Design notes: a minibinder against a tail fiber assembly protein

The target is the tail fiber assembly protein from Rahnella.

Target sequence: MIIMKNFTAKKVEINGMLIGMATDETGADWYESQKNFADDTLKIIFNSDGVIVSMSNDVSSLWPAGNSVAEIAPDAVPDNLDINGGWAFDGKKIIAREYTTAELVELAKNKRDALMAVATAAIAPLQDAVDIADASDDEQESLTVWKKYRVSLNRLDLSLAPDIDWPLLPE

Starting design, an 80-residue minibinder: MSAAEEVIRLQREISDLIVKLRKDPNDKEVIRRLQEARAELKRVVLTGEFTPQELKNQLINLAGVFLGDDKEVSEKLKQQ

Structure prediction before any mutation:
């Protein structure tokens, strides 16, 4: 099973075209090395902490710069493997990892930021209708609900992650 | 052919073309096809139907192909 560690990348110009070039710590080229991987294995990308950040059965689908690559036999792949930070590579196998307190807070912040964006997108056209004095009663009610939701998100104490009381998404 | 199968076909072709281009930097047919394949891959990834995890993987690879120079790809990746 192949392991290629600590890729770096640069741009190379070839006849007017910019091409990404990635090499591991031994100087092995990513594109030249892809033929060495088996077809029926999982390929994972892991960072300097061993955390799995990307994966594919097709090695050509991966861009390893800034990270490392490992080839994993099909029978060694956990059933619920994902790339959300709960899994790591220990140099031999894929293991589950516990999130640190800091990571749990960061996951909660990302969730809040995503929900804030949803709320902001919902509010914008409703606020426009109110601003031009053309909002229906239903639009005004919806605007109030979405604004209350966004206020609730902003007031969350994310340091309490994972024990956060997420407000119910409107509609 | 599904969007996921098309992505795989294009990514394999791009990898092969990059290897060929490095061996013969003046091969105009390889240059032409590589430009076309990168554009086709971007279109399929940005318009195709994928699971959230598939899309995240595809966008990471696409950002590598453009080395983060493509604004549309970079913005889509940030949304993931």
């Amino acid at each position: 099973m192949i392991i290629m560690k600590n890729f770096t990348a640069k741009k190379v110009e070839i006849n007017g075209m910019l091409i990404g070039m990635a090499t591991d710590e031994t100087g092995a080229d990513w594109y030249e090395s892809q033929k060495n991987f088996a077809d029926d294995t999982l390929k994972i990308i892991f960072n300097s902490d061993g955390v799995i950040v990307s994966m594919s059965n097709d090695v050509s689908s991966l861009w390893p710069a800034g990270n490392s690559v490992a080839e994993i036999a099909p029978d060694a792949v956990p059933d619920n493997l994902d790339i959300n930070g709960g899994w790591a590579f220990d140099g031999k196998k894929i293991i589950a990892r516990e999130y640190t307190t800091a990571e749990l807070v960061e996951l909660a912040k990302n969730k809040r930021d995503a929900l804030m964006a949803v709320a902001t997108a919902a509010i914008a056209p409703l606020q426009d209708a109110v601003d031009i004095a053309d909002a229906s009663d239903d639009e005004q009610e919806s605007l109030t609900v979405w604004k209350k939701y966004r206020v609730s998100l902003n007031r969350l104490d994310l340091s309490l992650a994972p024990d956060i009381d997420w407000p119910l998404l409107p509609e | 052919m599904s969007a996921a199968e098309e992505v795989i076909r294009l990514q394999r072709e791009i990898s092969d073309l990059i290897v060929k281009l490095r061996k013969d930097p003046n091969d105009k047919e390889v240059i032409r096809r590589l430009q076309e394949a990168r554009a086709e891959l971007k279109r399929v990834v940005l318009t195709g139907e994928f699971t959230p995890q598939e899309l995240k993987n595809q966008l990471i690879n696409l950002a590598g192909v453009f080395l983060g120079d493509d604004k549309e790809v970079s913005e889509k990746l940030k949304q993931q």

Everything below, structures and effects on binding alike, is computed from predicted complexes judged at their interface, not measured in a laboratory.

1. Q: Does Arg12Met/Val19Ile weaken binding? The baseline, meaning the best design so far, is here the starting design. Both residues sit on the binder's helix 1. Arg12 forms a salt bridge with the target's Asp58 and a backbone hydrogen bond to its Ser60; Val19 packs against the target's Tyr31 and Glu32.

A: Yes, it is predicted to, so the baseline stays. Met12 keeps only the backbone hydrogen bond, while Ile19 packs much as Val19 did. Methionine has no charge to offer Asp58, which is a likely reason.

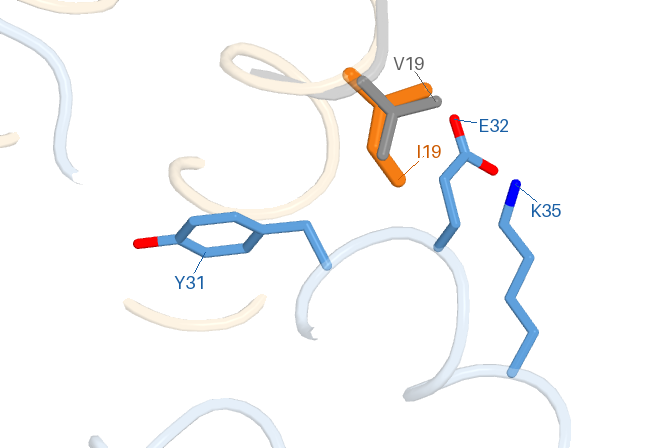
Close-up of Val19Ile with the target's Tyr31, Glu32 and Lys35; the old side chain is gray, the new one orange and the target's residues blue. Here and below, any dashes link polar atoms that lie close in one sampled model; only those that persist from model to model count as bonds in the text.

2. Q: Give me a call on Arg12Lys/Lys23Asn/Asn61Thr: keep, cut, or indifferent? Arg12 holds its salt bridge to the target's Asp58. Lys23, also on helix 1, only grazes the target's Glu32, and Asn61 on helix 3 packs on Ser61.

A: Cut; predicted binding worsens, and the baseline is unchanged. Lys12 still lies against Asp58, but the model shows no salt bridge. Asn23 has no lasting contact, while Thr61 gains a hydrogen bond to the backbone of Ser61. The lost salt bridge may outweigh that gain, though the three replacements can't be separated.

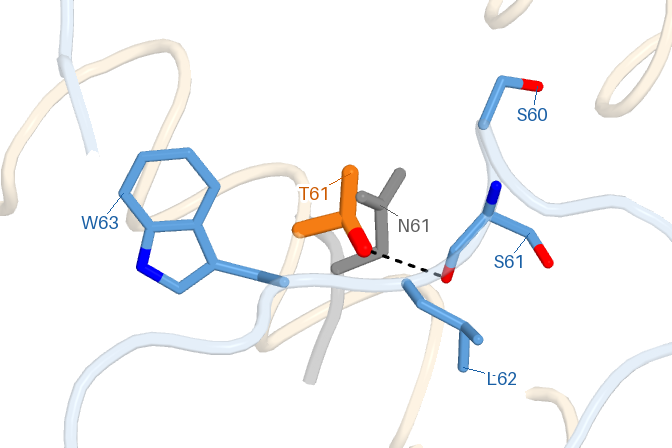
Close-up of Asn61Thr with the target's Ser60, Ser61, Leu62 and Trp63.

3. Q: How's binding affected by Arg22Ile/Gln35Met/Gly64Ala? Arg22 on helix 1 forms a salt bridge with the target's Asp29. Gln35 on helix 2 packs on Met17, and Gly64 on helix 3 comes only lightly near Trp63.

A: Negatively, by prediction; the baseline stands. Ile22 turns to the target's Met21 and Tyr31, Met35 still packs on Met17, and Ala64 makes no steady contact. Elsewhere, the binder's Asn26 loses its hydrogen bond to Asn15. Isoleucine can't pair with the charge on Asp29, which probably costs something.

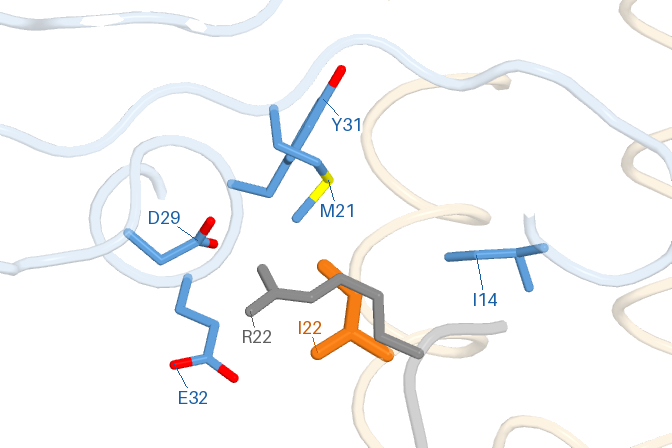
Close-up of Arg22Ile with the target's Ile14, Met21, Asp29, Tyr31 and Glu32.

4. Q: Does Ile18Arg/Leu21Asp/Leu67Val weaken binding? On helix 1, Ile18 packs on the target's Ile19 and Tyr31, and Leu21 on Ile14. Leu67, in the loop after helix 3, packs on Lys11 and Gly20.

A: Yes, by a wide margin in the prediction, and the baseline remains. The model can't place this variant reliably, so its new contacts can't be read. Putting two charged side chains where greasy ones packed is a plausible cause.

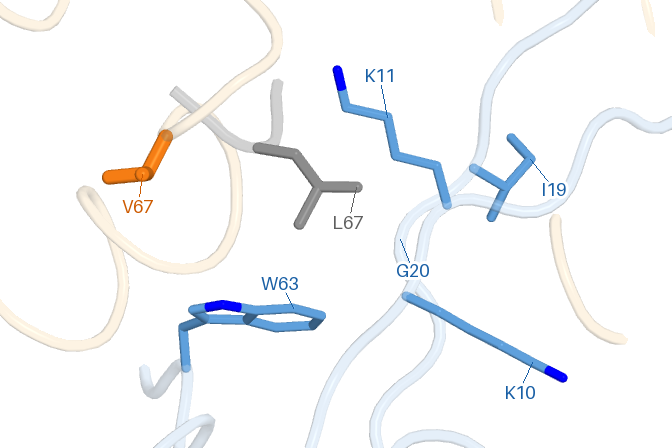
Close-up of Leu67Val, laid onto the earlier design's pose, with the target's Lys10, Lys11, Ile19, Gly20 and Trp63.

5. Q: Give me a call on Ile8Leu/Arg12Tyr/Leu21Val: keep, cut, or indifferent? All three are on helix 1. Ile8 packs on the target's Asp58, Arg12 pairs with that same Asp58, and Leu21 packs on Ile14.

A: Cut; binding is predicted to be much worse, and the baseline holds. Leu8 and Val21 touch the same target residues as before, but Tyr12 only skims Ser60. An uncharged tyrosine can't replace arginine's salt bridge, which likely contributes.

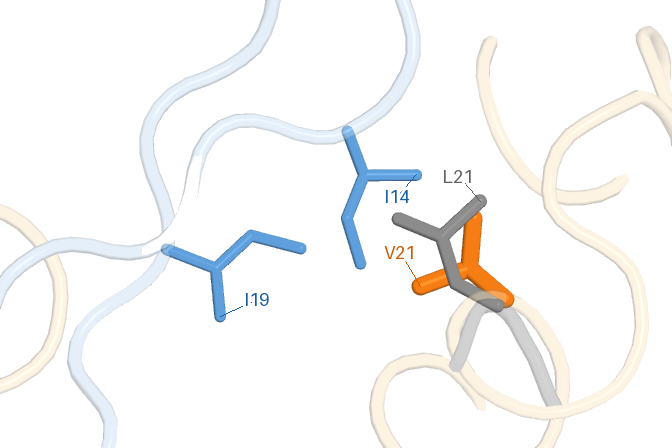
Close-up of Leu21Val with the target's Ile14 and Ile19.

6. Q: How's binding affected by Ser15Glu/Leu67Gln? Ser15 on helix 1 packs on the target's Tyr31 and hydrogen-bonds to Gln34. Leu67 in the last loop packs on Lys11 and Gly20.

A: Very negatively, in the model, so neither replacement is carried forward. Yet Glu15 keeps both contacts and adds Ser60, and Gln67 reaches Lys11, Leu18, Ile19 and Gly20, with a backbone hydrogen bond to Lys11. The binder's Asn26 does lose its hydrogen bond to Asn15, but the contacts don't explain so large a drop.

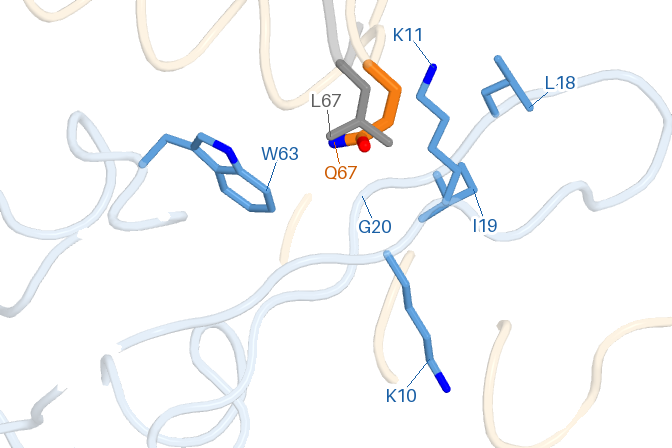
Close-up of Leu67Gln with the target's Lys10, Lys11, Leu18, Ile19, Gly20 and Trp63.

7. Q: Does Gln11Phe/Arg12Tyr/Pro25Met weaken binding? Gln11 on helix 1 packs on the target's Ser60 and Ser61 and hydrogen-bonds to Ser61. Next to it, Arg12 pairs with Asp58. Pro25, in the loop after helix 1, packs on Ile14 and makes a backbone hydrogen bond to Asn15.

A: Yes, and the predicted loss is large; the baseline stays put. No dependable placement emerges, so there are no new contacts to interpret. Phenylalanine and tyrosine remove a polar and a charged side chain from a polar patch, which may be part of it.

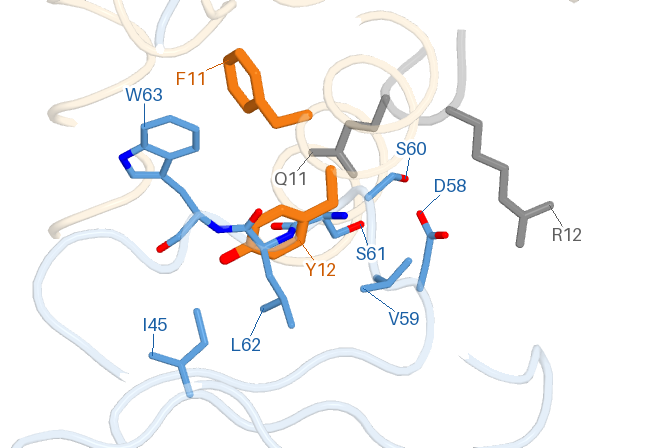
Close-up of Arg12Tyr and Gln11Phe, laid onto the earlier design's pose, with the target's Ile45, Asp58, Val59, Ser60, Ser61, Leu62 and Trp63.

8. Q: Give me a call on Gln11His/Arg12Ser/Arg22Phe: keep, cut, or indifferent? On helix 1, Gln11 hydrogen-bonds to the target's Ser61, Arg12 pairs with Asp58 and Arg22 pairs with Asp29.

A: Cut; predicted binding falls sharply, and the baseline is kept. The binder shifts on the target. His11 and Ser12 have only slight contact with Ser60, while Phe22 packs on Ile14, Met21 and Tyr31. Two salt bridges are gone at once, a probable cause that Phe22's new packing doesn't offset.

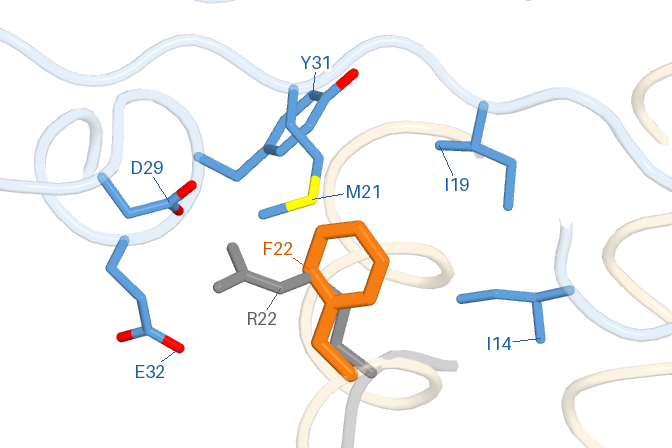
Close-up of Arg22Phe with the target's Ile14, Ile19, Met21, Asp29, Tyr31 and Glu32.

9. Q: How's binding affected by Gln11Tyr/Asn26Thr? Gln11 on helix 1 packs on the target's Ser60 and hydrogen-bonds to Ser61. Asn26, in the loop after that helix, hydrogen-bonds to Asn15.

A: Strongly negatively, as predicted, and the baseline doesn't change. Tyr11 still packs on Ser61 but without the hydrogen bond, and Thr26 has no steady contact. Losing both polar links probably hurts; the pair can't say which matters more.

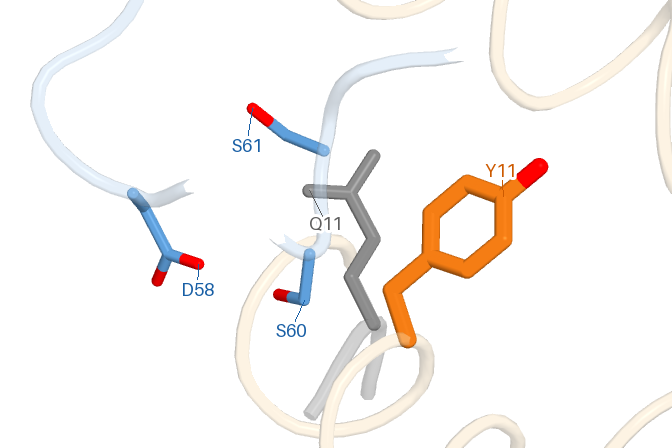
Close-up of Gln11Tyr with the target's Asp58, Ser60 and Ser61.

10. Q: Does Ile8Met/Leu21Gln weaken binding? Both are on helix 1, where Ile8 packs on the target's Asp58 and Leu21 on Ile14.

A: Yes, heavily, according to the prediction; the baseline survives. Met8 and Gln21 still touch the same target residues, but the binder's Pro25 and Asn26 both lose their hydrogen bonds to Asn15. A polar glutamine is a poorer match for greasy Ile14, which may contribute.

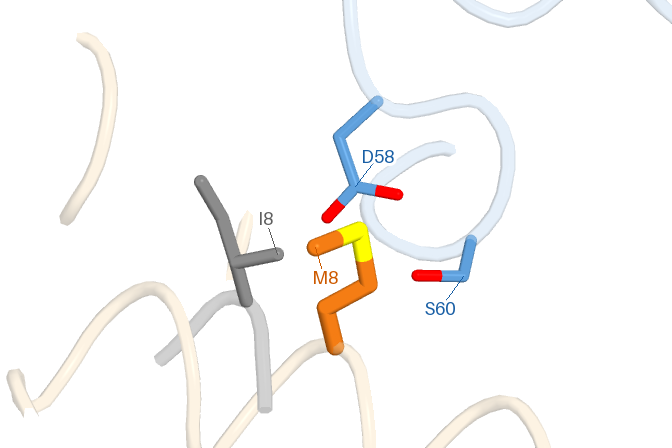
Close-up of Ile8Met with the target's Asp58 and Ser60.

11. Q: Give me a call on Arg22His/Pro25Tyr/Asn61Tyr: keep, cut, or indifferent? Arg22 on helix 1 pairs with the target's Asp29. Pro25 in the next loop packs on Ile14 and bonds through its backbone to Asn15, and Asn61 on helix 3 packs on Ser61.

A: Cut; the model expects much weaker binding, and the baseline is retained. His22 hardly meets Met21 or Asp29, Tyr25 keeps Ile14 but not the backbone bond, and Tyr61 just brushes Trp63. The lost salt bridge is one likely factor among several.

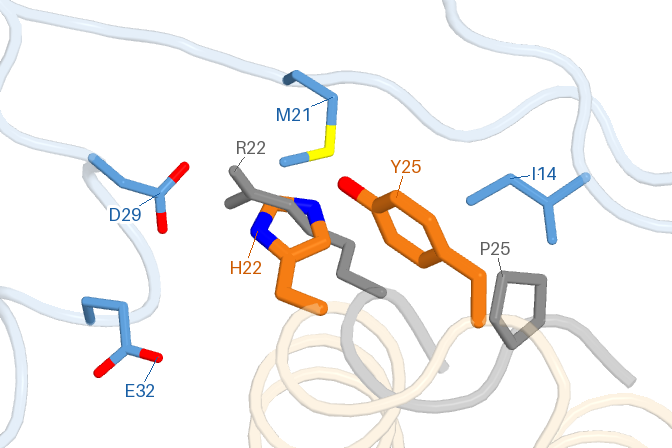
Close-up of Arg22His and Pro25Tyr with the target's Ile14, Met21, Asp29 and Glu32.

12. Q: How's binding affected by Ile8Lys/Asn26Asp/Leu67Phe? Ile8 on helix 1 packs on the target's Asp58, Asn26 in the following loop hydrogen-bonds to Asn15, and Leu67 in the last loop packs on Lys11 and Gly20.

A: Negatively, by prediction, so the baseline is still the starting design. Lys8 and Asp26 keep their contacts, and Phe67 spreads over Ala9, Lys10, Lys11 and Gly20. Nothing in these contacts accounts for the loss.

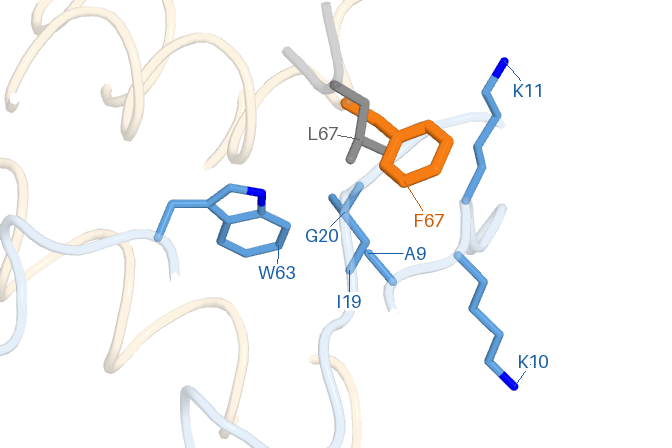
Close-up of Leu67Phe with the target's Ala9, Lys10, Lys11, Ile19, Gly20 and Trp63.

13. Q: Does Ile60Tyr/Asp69Glu weaken binding? Ile60 on helix 3 lies only loosely near the target's Val53, Ser54 and Trp63. Asp69 in the last loop forms a salt bridge with Lys11.

A: No, it is predicted to strengthen it, so Tyr60 and Glu69 are carried forward into a new baseline. Tyr60 now packs on Val53, Glu69 keeps the salt bridge, and the binder's Lys56 gains a hydrogen bond to Asn84. Tyrosine's larger surface may help at Val53, though the two replacements arrive together.

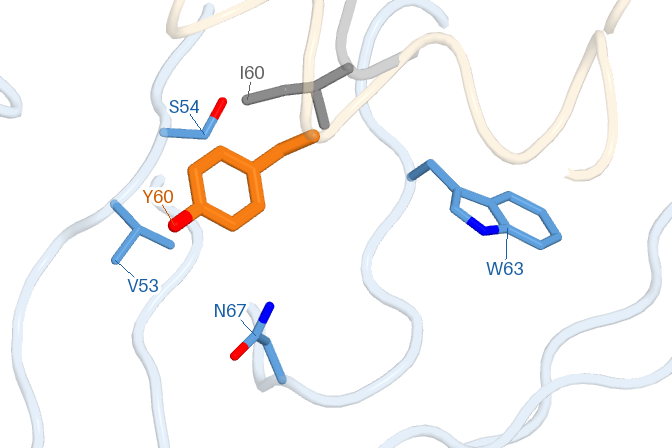
Close-up of Ile60Tyr with the target's Val53, Ser54, Trp63 and Asn67.

14. Q: Give me a call on Gln11Arg/Arg22Leu/Tyr60Glu: keep, cut, or indifferent? On helix 1, Gln11 hydrogen-bonds to the backbone of the target's Ser61 and Arg22 pairs with Asp29. Tyr60 on helix 3 packs on Val53.

A: Cut; predicted binding worsens, and the baseline keeps Tyr60 and Glu69. Arg11 packs on Ser60 and Ser61 without the hydrogen bond, Leu22 packs on Met21 alone, and Glu60 has only a faint contact with Trp63. A charged glutamate suits greasy Val53 badly, and leucine can't pair with Asp29; either could contribute.

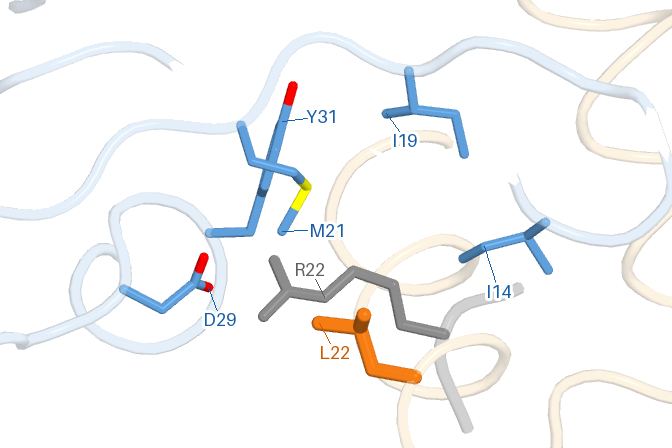
Close-up of Arg22Leu with the target's Ile14, Ile19, Met21, Asp29 and Tyr31.

15. Q: How's binding affected by Arg22Gln/Gln58Met/Tyr60Ile? Arg22 on helix 1 pairs with the target's Asp29. On helix 3, Gln58 has no steady contact and Tyr60 packs on Val53. The last replacement restores the starting design's residue.

A: Positively, the model says. Gln22, Met58 and Ile60 join Glu69 in the new baseline. Gln22 packs on Met21 and hydrogen-bonds to Asp29, Met58 still touches nothing steadily, and Ile60 packs on Val53. Glutamine's polar side chain can still satisfy Asp29 without a charge, but which replacement brings the gain is unclear.

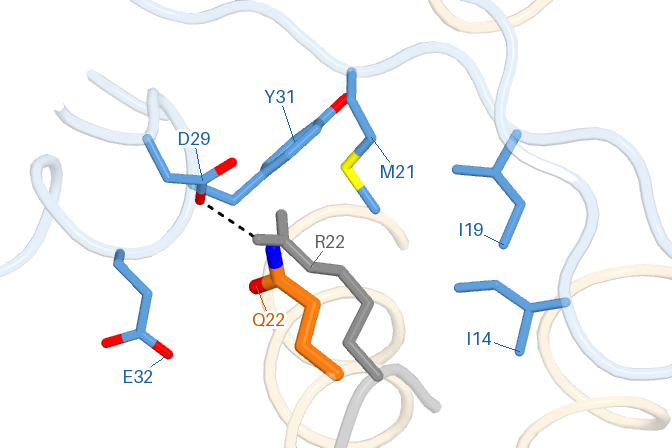
Close-up of Arg22Gln with the target's Ile14, Ile19, Met21, Asp29, Tyr31 and Glu32.

16. Q: Does Ser15Tyr/Asn26Tyr/Gly64Val weaken binding? Ser15 on helix 1 packs on the target's Tyr31 and hydrogen-bonds to the backbone of Ser60. Asn26 in the next loop hydrogen-bonds to Asn15, and Gly64 on helix 3 lightly meets Gly20 and Trp63.

A: Yes, severely, by prediction, and the baseline is untouched. Tyr15 packs on Tyr31, Gln34 and Ser60, Tyr26 packs on Asn15 without the hydrogen bond, and Val64 packs on Gly20 and Trp63. The binder's Gln22 also loses its hydrogen bond to Asp29. Bulky tyrosines may force a poorer fit, despite the added packing.

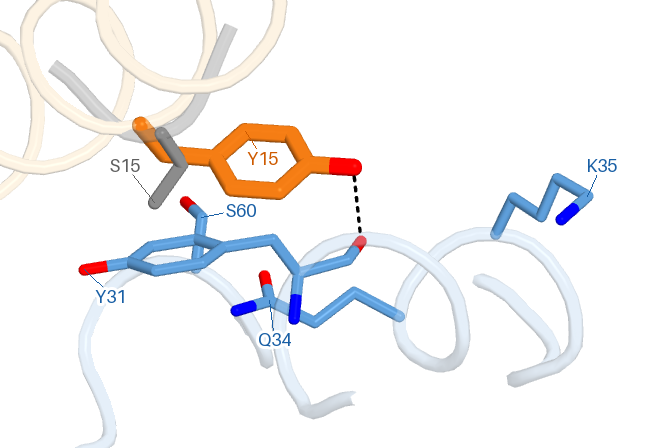
Close-up of Ser15Tyr with the target's Tyr31, Gln34, Lys35 and Ser60.

17. Q: Give me a call on Ile18Tyr/Leu21Phe/Gln35Asp: keep, cut, or indifferent? On helix 1, Ile18 packs on the target's Ile19, Met21 and Tyr31, and Leu21 on Ile14. Gln35 on helix 2 packs on Met17.

A: Indifferent; predicted binding is flat, and the baseline is kept. Tyr18 holds Ile19 and Tyr31, Phe21 reaches Ile14, Met17 and Ile19, and Asp35 scarcely meets Met17. Phe21's extra greasy contact may offset losses elsewhere, including Gln22's hydrogen bond to Asp29.

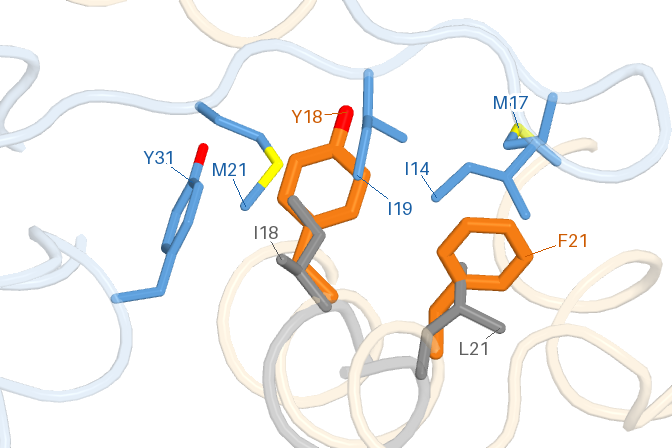
Close-up of Ile18Tyr and Leu21Phe with the target's Ile14, Met17, Ile19, Met21 and Tyr31.

18. Q: How's binding affected by Gln35Lys/Arg38Gln? Both are on helix 2. Gln35 packs on the target's Met17; Arg38 does too, and hydrogen-bonds to the backbone of Leu18.

A: It isn't, really, as far as the model can tell, so the baseline stays. Lys35 still packs on Met17, while Gln38 makes only slight contact there and loses the hydrogen bond. That bond may therefore matter little, unless Lys35 compensates.

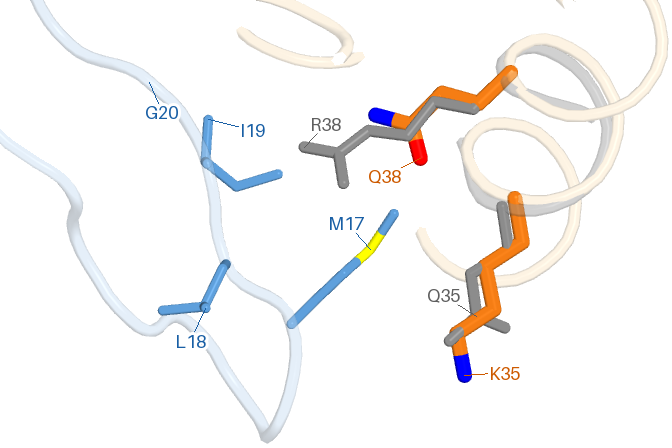
Close-up of Arg38Gln and Gln35Lys with the target's Met17, Leu18, Ile19 and Gly20.

The best predicted design is the baseline from variant 15, which differs from the start by Arg22Gln, Gln58Met and Asp69Glu.

Final design: MSAAEEVIRLQREISDLIVKLQKDPNDKEVIRRLQEARAELKRVVLTGEFTPQELKNMLINLAGVFLGEDKEVSEKLKQQ

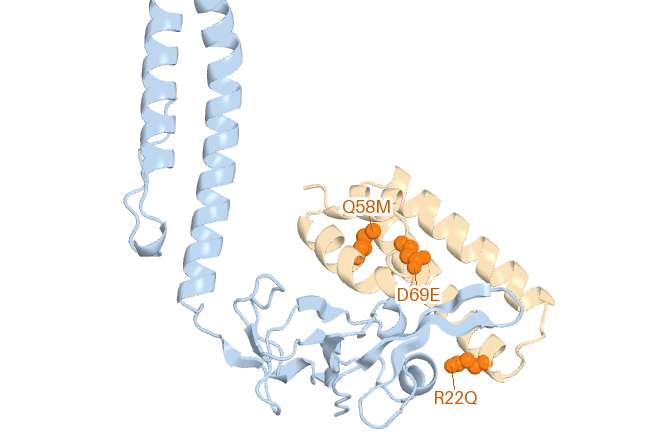
The whole final complex, with the target pale blue, the binder pale orange, and the side chains that differ from the start as orange spheres.

What this target wants from a binder: the predictions favor a helix 1 that mixes polar and greasy side chains. Arginine at 12 faces the target's Asp58, and every variant replacing it fares worse, though always alongside other changes. Glutamine at 11 also goes unimproved by aromatics or arginine. Position 22 favors a side chain that can bond to Asp29: arginine or glutamine serves, while variants with isoleucine, leucine, phenylalanine or histidine decline. Position 21 favors a sizeable greasy residue against Ile14, leucine or perhaps phenylalanine. Keep serine at 15, since both larger replacements come with steep losses.

Beyond helix 1, asparagine at 26 and leucine at 67 are the safest choices seen, although the contacts don't always show why. Position 60 wants a greasy or aromatic side chain near Val53, not a charge, and position 69 an acid for Lys11. Positions 35 and 38 look more forgiving. Above all, avoid trading the polar links to Asp58, Asp29 and Asn15 for bulk: more packing often fails to make up for them in these predictions.